# Reading an antibody interface on a DUF1971 protein

A lysine stands out on one strand of the target, a DUF1971 domain-containing protein from Endozoicomonas. The starting antibody Fv grips it with both backbone hydrogen bonds and a salt bridge. All structures here are computational predictions, and each outcome comes from scoring the modelled interface, without any measurement.

Target: MNTLPEHVSAYKKTKLFTSECCPAAFIKEHSTAEGVWGVLHITKGGLVFCDDETGEDTSLTEGEQAVIAPAMRHHLKLEGYAEFFVEFYR

Starting antibody: VH: QVQLVQSGAEVKKPGASVKVSCKASGYTITEYDMSWVRQAPGQGLEWMGWILLEFEMISYNQKLQGRVTMTTDTSTSTAYMELRSLRSDDTAVYYCARDLDDPSGALGYWGQGTLVTVSS VL: DIVMTQSPDSLAVSLGERATINCKSSQSLYFSNFKKNYLTWYQQKPGQPPKLLIYWASTRASGVPDRFSGSGSGTDFTLTISSLQAEDVAVYYCQSNKLSPSTFGQGTKLEIK

Here is the predicted structure of the unmutated complex.
Amino acid sequence: MNTLPEHVSAYKKTKLFTSECCPAAFIKEHSTAEGVWGVLHITKGGLVFCDDETGEDTSLTEGEQAVIAPAMRHHLKLEGYAEFFVEFYR
Amino acid sequence: QVQLVQSGAEVKKPGASVKVSCKASGYTITEYDMSWVRQAPGQGLEWMGWILLEFEMISYNQKLQGRVTMTTDTSTSTAYMELRSLRSDDTAVYYCARDLDDPSGALGYWGQGTLVTVSS
Amino acid sequence: DIVMTQSPDSLAVSLGERATINCKSSQSLYFSNFKKNYLTWYQQKPGQPPKLLIYWASTRASGVPDRFSGSGSGTDFTLTISSLQAEDVAVYYCQSNKLSPSTFGQGTKLEIK
């Protein structure tokens, strides 16, 4: 799992999404924009964070998070109910 | 009215780069996926990638081997697609396209296309 | 990658008759969270960009005439034109939007018999 470097600062966060109402982009392989870090926050339920670089899947539940490095290809698996948002740093 | 107006035709030599512009009007460019699709003469459609800056998302077709960069200038409402290290088989019409307000990924709005010819 | 295979490659149909174009995907396009299939149909006339016809396998896009319909699920999909009109002469493409890369079928050329 990646860690957020000390030199970046938060500048944007998304609204709260649910596994039943979110952009389909989350479930397709994608990366953050150039130079942008993301922190995925799970606020309810759970989902699977899929690292498309390594093929490793990580189950995340309420209160857990994943750090998304710039250019890191990934997607989410929405197997059950989840609530989540993303915070962006640069 | 949503409109996507692309830059004019280009002729390039192998090894050069091309940057195609797509000026968007009638909506806020960062709020919807902008996709790029190309079509070689007499051939079918090939997806190149999409960008959705509202959520800082980008996806590229890995078959392009990292030769493509998609950017957006929000001050001019203009999307750009740059293809580097051009080969003769990159000769195609390049389209920008915007999705519907719907998670299907369906491309509801298309630019007029930009012919890029790569020849020695 | 999901491979999209259309059949036939070309088709000639008399005015007013039914035209049927098939599209098969190498993997299921069904997404259980939305209970929908990631299958889209486009029409492309010579010298023009593609035009959206059908999304979610069966939902007609705004402004598309009733004679166009989409059906199917999983890996097998069909575009039907119930009563062919002269302006329907075009190449038709299916597209998968389930995985990256998004992929298109090879196209089906529709002509008047």
């Amino acid at each position: 799992m990646n860690t957020l470097p000390e030199h970046v600062s938060a500048y944007k966060k998304t609204k709260l999404f649910t596994s039943e109402c979110c952009p389909a982009a989350f479930i397709k392989e994608h990366s953050t924009a150039e130079g942008v870090w993301g922190v995925l926050h799970i606020t309810k339920g759970g989902l699977v964070f899929c690292d498309d670089e390594t093929g490793e899947d990580t189950s995340l539940t309420e209160g857990e998070q994943a750090v998304i490095a710039p250019a890191m290809r990934h997607h989410l698996k929405l197997e059950g109910y989840a609530e989540f948002f993303v915070e962006f740093y640069r | 009215q949503v409109q996507l107006v692309q830059s004019g035709a280009e002729v390039k030599k192998p090894g050069a780069s091309v940057k195609v512009s797509c000026k968007a009007s009638g909506y806020t460019i960062t709020e919807y996926d902008m996709s790029w699709v190309r079509q070689a003469p007499g051939q079918g459609l090939e997806w190149m990638g999409w960008i959705l800056l509202e959520f800082e998302m980008i996806s590229y077709n890995q078959k392009l081997q990292g030769r493509v960069t998609m950017t957006t200038d929000t001050s001019t409402s203009t999307a750009y697609m740059e293809l580097r290290s051009l080969r003769s088989d990159d000769t195609a019409v390049y389209y920008c396209a915007r999705d519907l307000d719907d998670p299907s990924g369906a491309l509801g709005y298309w630019g007029q296309g930009t012919l890029v010819t790569v020849s020695s | 990658d999901i491979v999209m295979t259309q059949s036939p490659d070309s088709l000639a149909v008399s005015l007013g008759e039914r035209a049927t174009i098939n599209c098969k995907s190498s993997q299921s396009l069904y997404f259980s969270n939305f209970k929908k299939n990631y299958l889209t149909w486009y029409q492309q006339k010579p010298g023009q960009p593609p035009k959206l016809l059908i999304y979610w396998a069966s939902t007609r896009a705004s402004g598309v005439p009733d004679r166009f319909s989409g059906s199917g699920s999983g890996t097998d999909f069909t575009l039907t034109i119930s009563s062919l009109q002269a302006e329907d002469v075009a190449v038709y493409y299916c597209q998968s939007n389930k995985l990256s890369p998004s992929t298109f079928g090879q196209g089906t050329k529709l002509e008047i018999k």

Numbering runs sequentially along each chain, rather than by an antibody scheme. Antibody residues are marked heavy or light; unmarked residues, such as that lysine, K12, are the target's. Each candidate is compared with the reference, the best design so far.

## Heavy CDR-H2 and CDR-H1

Problem: Heavy W50 rests against A25 and H30, and heavy F55 against T14, F17 and P23. What does heavy W50→M + F55→Y do?

Solution: The pair is predicted to be beneficial and becomes the reference. The methionine only grazes A25, while the tyrosine keeps the ring's contacts. Heavy Q62 gains a hydrogen bond to E29, and light F34 reaches E20. Shedding tryptophan's bulk may ease the fit, but the swaps are not separated here.

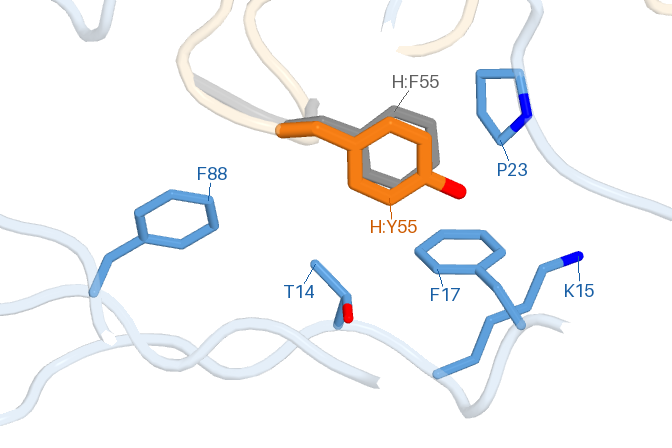
Heavy F55→Y beside T14, F17 and P23, with the old side chain gray, the new one orange and target residues blue. Each close-up shows one of several predicted models, with close polar atoms joined by dashes; a bond that most other predictions lack is treated as absent in the text.

Problem: Heavy D33, in CDR-H1, has no lasting target contact. Does heavy D33→E matter?

Solution: It is superior by the score and is carried forward. The longer acid just brushes A25, and heavy Q62 loses its bond to E29, so the contacts leave the gain unexplained.

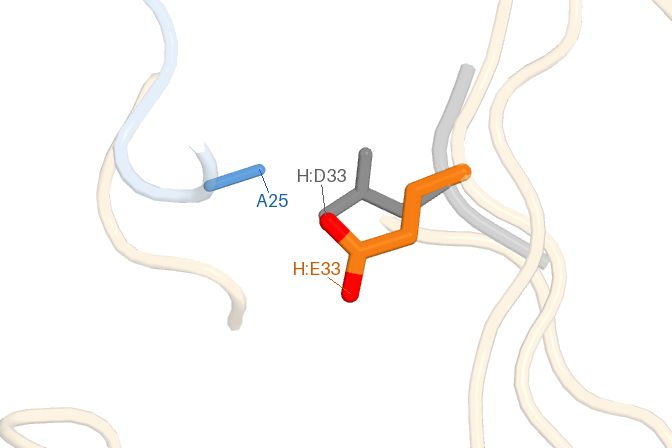
Heavy D33→E near A25.

## The light loops and CDR-H2

Problem: Light L99, in CDR-L3, skims K28. What follows from light L99→G?

Solution: The swap is predicted to be neutral and is not kept. Glycine skims K28 too, suggesting that the leucine side chain contributes little.

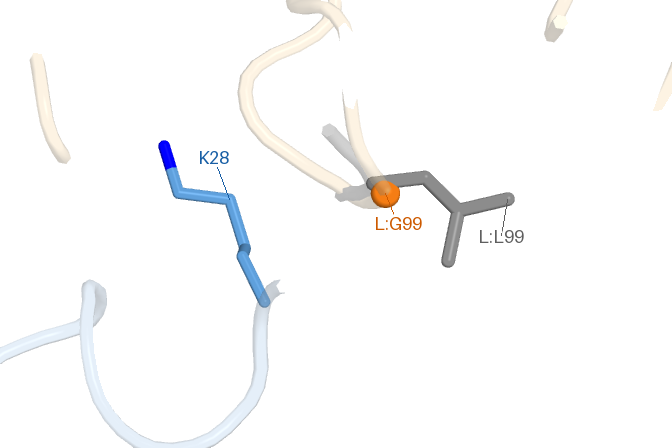
Light L99→G near K28.

Problem: Heavy I58 pairs its backbone with S31 and contacts A33; heavy S59 bonds to the E29 backbone and touches H30. How does heavy I58→L + S59→N fare?

Solution: This candidate is inferior by the score. Both positions keep their contacts, but light S100 loses E29. The altered shapes may disturb neighbouring packing, though the cause is unclear.

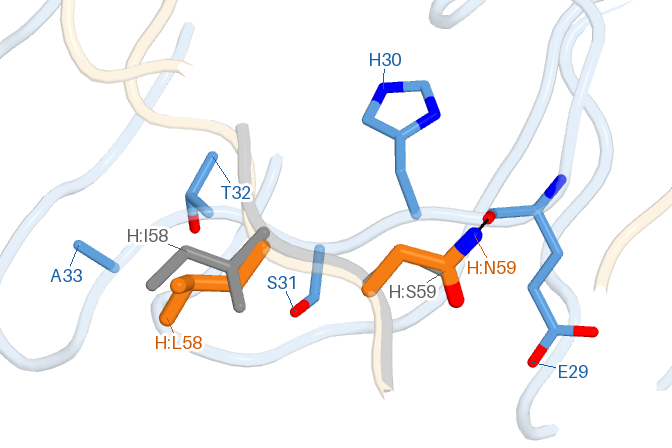
Heavy I58→L + S59→N along the stretch from E29 to A33.

Problem: Light N33, in CDR-L1, hydrogen-bonds to the backbones of S19 and L78 and leans on L78. What about light N33→Y?

Solution: The prediction is strongly deleterious. Tyrosine bonds to S19 and spreads over E20, L78, E79 and G80, but both bonds to the backbone disappear. Extra surface apparently cannot replace a well-placed small amide.

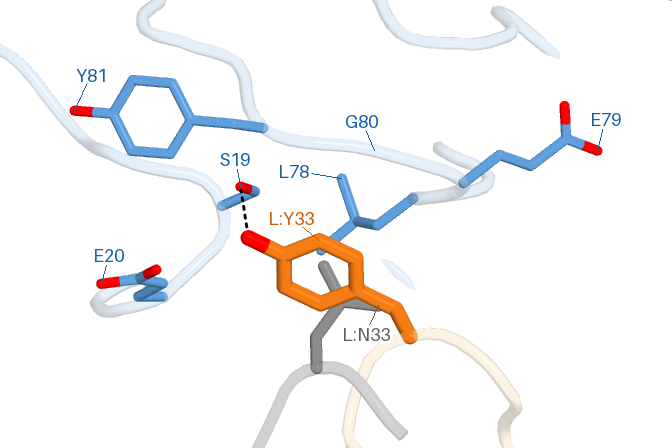
Light N33→Y among S19, E20, L78, E79 and G80.

Problem: Heavy Y55 lies against T14, F17 and P23, and heavy M57 against A25, F26 and H30. What does heavy Y55→F + M57→L do?

Solution: Together they are predicted to be very harmful. Phenylalanine keeps the ring's contacts, whereas leucine loses A25. Branched leucine may lack methionine's flexible reach.

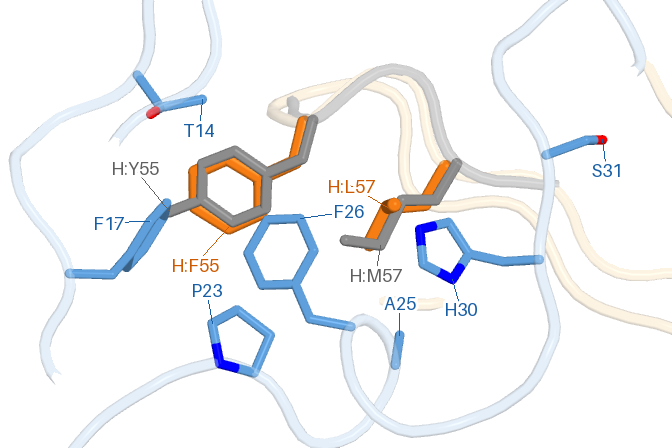
Heavy Y55→F + M57→L with T14, F17, P23, A25, F26 and H30.

Problem: Light L99 lies at the fringe of K28. Does light L99→I change anything?

Solution: It is predicted to be harmless, and the reference stands. Isoleucine stays at the fringe; light F34 gains C21, while heavy E56 loses its backbone bond to A33. The position seems tolerant.

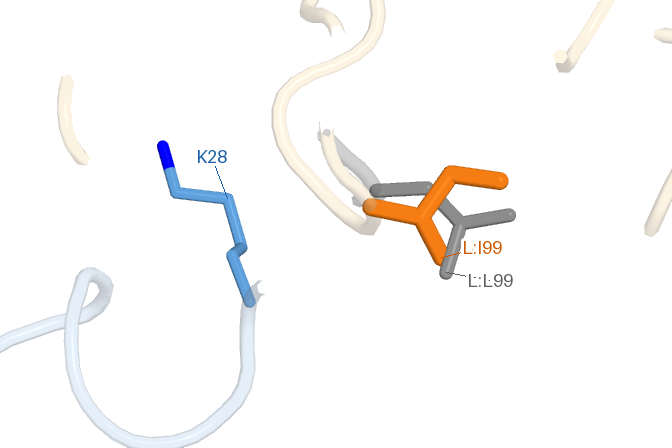
Light L99→I near K28.

Problem: Heavy Y55 covers T14, F17 and P23, and light N33 bonds to the S19 and L78 backbones. How does heavy Y55→F + light N33→K compare?

Solution: It is predicted to be deleterious. The ring's contacts persist, and lysine touches S19 and L78 without bonding to either. The missing hydrogen bonds are the likelier cost.

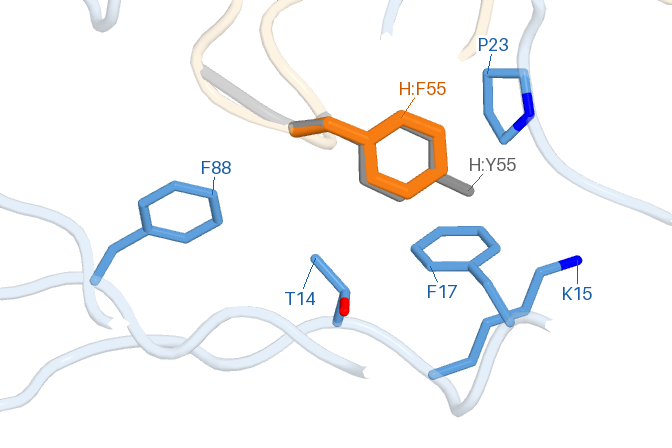
Heavy Y55→F beside T14, F17 and P23.

Problem: Heavy Y55 meets T14, F17 and P23, while light L99 hardly reaches K28. What comes of heavy Y55→M + light L99→R?

Solution: By the score, this is far inferior. Methionine trades P23 for F26 and V86, and arginine finds no stable partner. A new salt bridge from heavy E33 to K28 does not compensate. Losing the ring may hurt, as may placing a positive charge near K28.

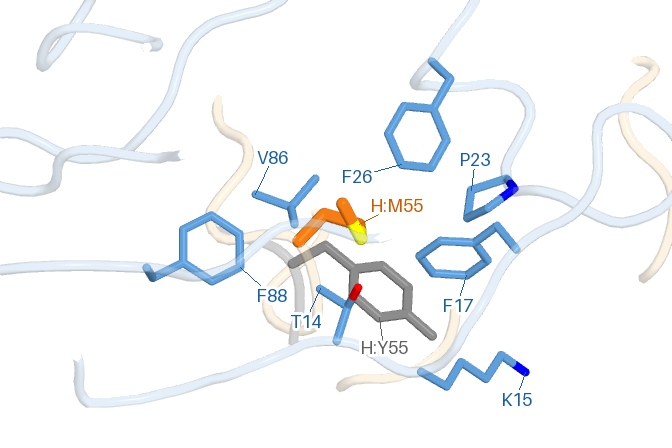
Heavy Y55→M among T14, F17, P23, F26 and V86.

Problem: Heavy Y55 sits on T14, F17 and P23, and light S100 on E29. What about heavy Y55→V + light S100→E?

Solution: The pair is predicted to be severely harmful. Valine contacts F17 and F26, and glutamate merely grazes K28. The antibody shifts, and heavy I58 loses its bonds to S31. Valine may underfill the ring's space, and E29 may repel the new acid.

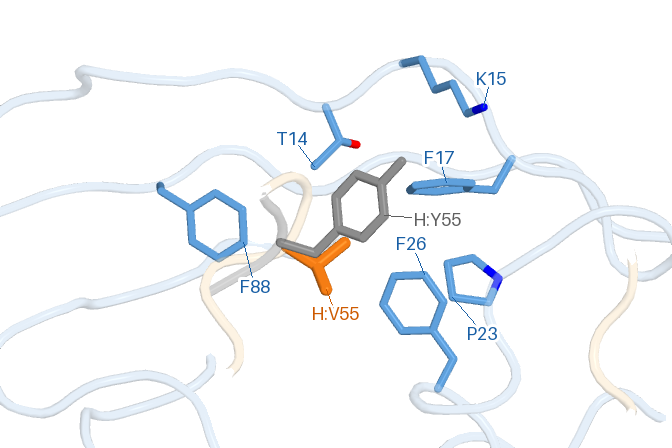
Heavy Y55→V among T14, F17, P23 and F26.

Problem: Light N33 bonds to the S19 and L78 backbones, and light L99 brushes K28. How does light N33→F + L99→V do?

Solution: The predicted effect is harmful. Valine still brushes K28, while phenylalanine lies across S19, E20, L78 and G80 with no hydrogen bonds. As with tyrosine and lysine, losing the amide probably matters.

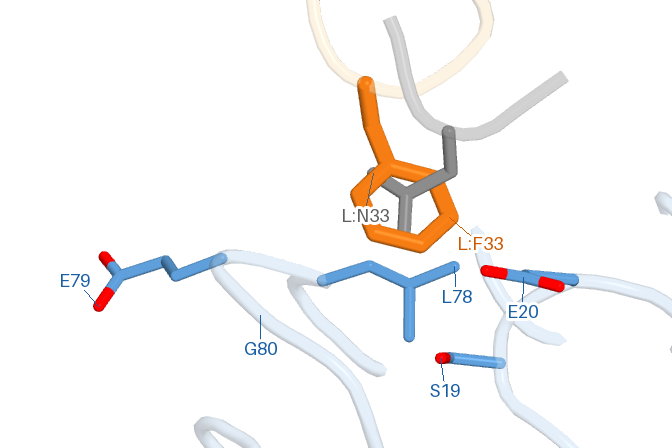
Light N33→F among S19, E20, L78 and G80.

Problem: Light F34 rests against E20. What does light F34→D do?

Solution: It is inferior by the score. Aspartate scarcely reaches E20, and light Y38 loses I27, although light N33 and light S100 gain contacts. The swap likely gives up useful ring surface while bringing like charges together.

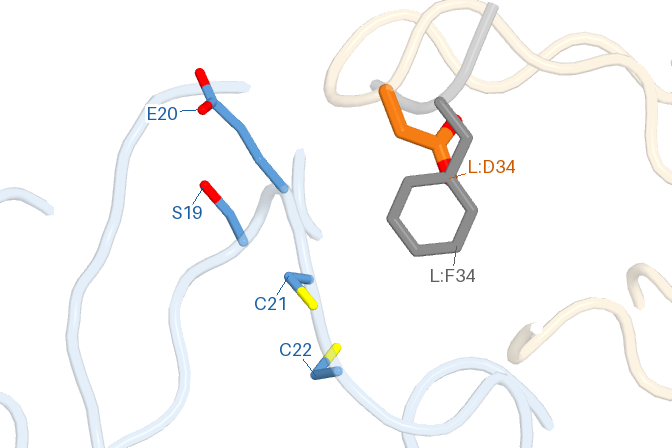
Light F34→D beside S19, E20, C21 and C22.

## CDR-H3 and the surrounding loops

Problem: Neither heavy D102 nor heavy G105 contacts the target consistently. What happens with heavy D102→N + G105→E?

Solution: The pair is predicted to be helpful and becomes the reference. Asparagine makes no lasting contact, but glutamate touches A24 and forms a salt bridge with K28. Light F34 spreads onto C22, A24 and I27, while light N33 loses its L78 bond and light Y38 leaves I27. The charge pair is a plausible contributor, though neither swap is tested alone.

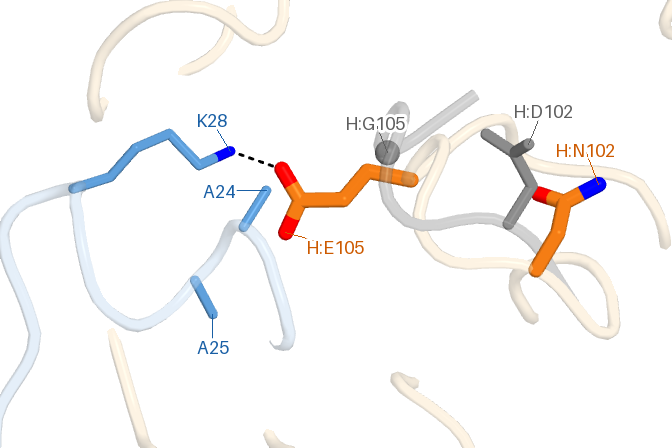
Heavy D102→N + G105→E near A24, A25 and K28.

Problem: Heavy Y55 still lies against T14, F17 and P23. What does heavy Y55→F do alone?

Solution: It is predicted to be neutral, and tyrosine stays. The contacts are unchanged, so the hydroxyl seems dispensable. Although the background differs, this points to heavy W50→M for the first gain, and to heavy M57→L and light N33→K for their pairs' losses.

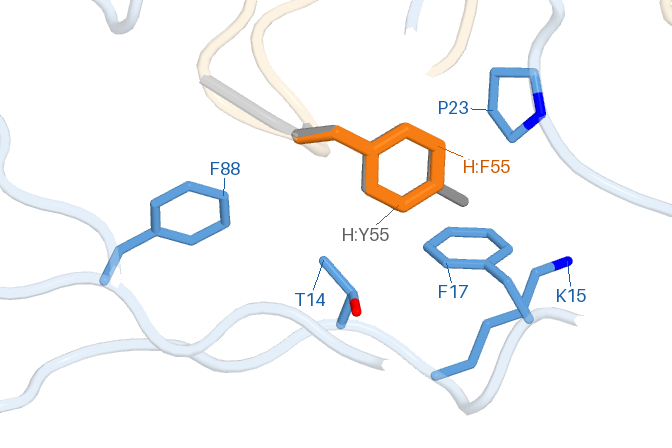
Heavy Y55→F with T14, F17 and P23.

Problem: Heavy Y55 contacts T14, F17 and P23; heavy E105 touches A24 and pairs with K28. How does heavy Y55→H + E105→F fare?

Solution: It is predicted to be highly deleterious. Histidine retains only P23 and phenylalanine only A24, and light N97 loses a backbone bond to K28. Both the smaller, more polar ring and the missing charge could contribute.

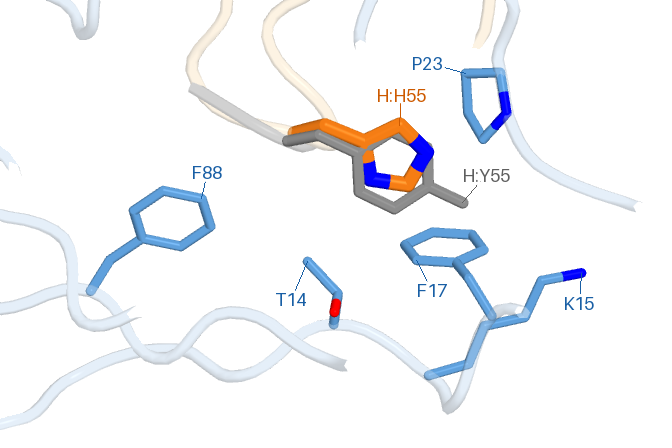
Heavy Y55→H beside T14, F17 and P23.

Problem: Heavy E105 engages A24 and K28, while heavy G108 has no stable contact. What about heavy E105→G + G108→A?

Solution: The score marks it as inferior. Neither new residue holds the target; light F34 loses A24, and light N97 its bond to K28. This supports a role for the glutamate, though alanine might also strain the loop.

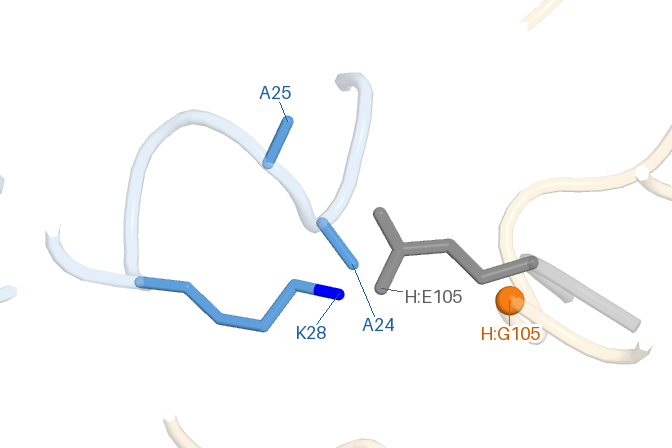
Heavy E105→G near A24, A25 and K28.

Problem: Light F34 spans E20, C22, A24 and I27, and light Y38 touches A24. What does light F34→V + Y38→R do?

Solution: The pair is predicted to be harmful. Valine only skims E20, arginine only skims A24, and light N97 again loses its K28 bond. This mostly nonpolar patch seems to prefer broad rings.

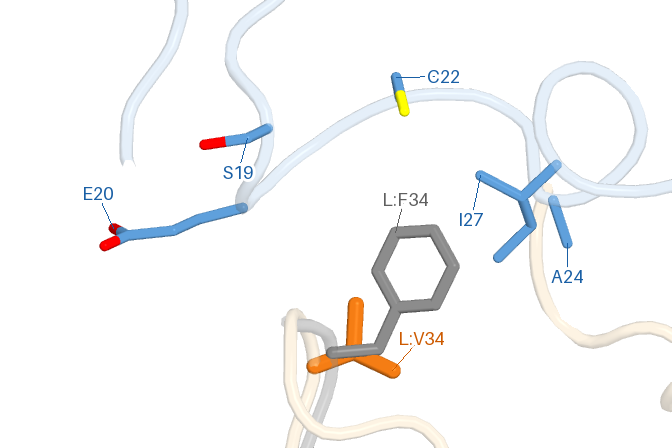
Light F34→V near E20, C22, A24 and I27.

Problem: Heavy E56 forms salt bridges with K12 and R90, bonds to Y11 and A33, and contacts V36 and F88; heavy E105 engages A24 and K28. What follows from heavy E56→H + E105→P?

Solution: This candidate is far inferior by the score. Histidine keeps Y11, A33, V36 and F88 but forms no salt bridge, and proline loses contact. Heavy L53 also releases K12. Heavy E33 picks up K28, yet apparently cannot make up for the lost acids.

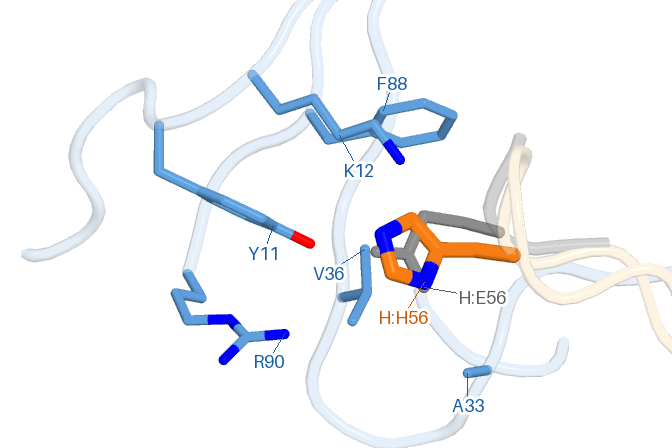
Heavy E56→H among Y11, K12, A33, V36, F88 and R90.

## The whole interface

The best design carries heavy D33→E + W50→M + F55→Y + D102→N + G105→E. It is far superior to the start by the score, and its interface is predicted with confidence.

Final antibody: VH: QVQLVQSGAEVKKPGASVKVSCKASGYTITEYEMSWVRQAPGQGLEWMGMILLEYEMISYNQKLQGRVTMTTDTSTSTAYMELRSLRSDDTAVYYCARDLDNPSEALGYWGQGTLVTVSS VL: DIVMTQSPDSLAVSLGERATINCKSSQSLYFSNFKKNYLTWYQQKPGQPPKLLIYWASTRASGVPDRFSGSGSGTDFTLTISSLQAEDVAVYYCQSNKLSPSTFGQGTKLEIK

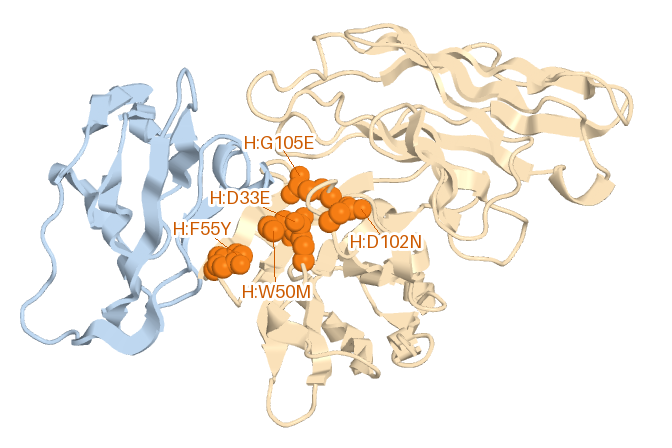
The final complex, with the target pale blue, the antibody pale orange and side chains that differ from the start as orange spheres.

The predictions favor a binder anchored by CDR-H2: glutamate at heavy 56 for K12 and R90, tyrosine or phenylalanine at heavy 55 for T14, F17 and P23, and flexible methionine at heavy 57 for A25, F26 and H30. Heavy I58 and heavy S59 supply hydrogen bonds to S31 and E29. The favored design also has methionine at heavy 50, glutamate at heavy 33, and another glutamate at heavy 105 facing K28.

On the light chain, they favor asparagine at 33 for the S19 backbone and aromatic rings at 34 and 38 around A24. Light 99 tolerates glycine or isoleucine.

The predictions argue against bulky replacements for light N33, acids facing E20 or E29, shrinking the contact rings, and removing the glutamates that meet the target's basic residues. Much of that evidence comes from paired swaps, so individual contributions remain inferences.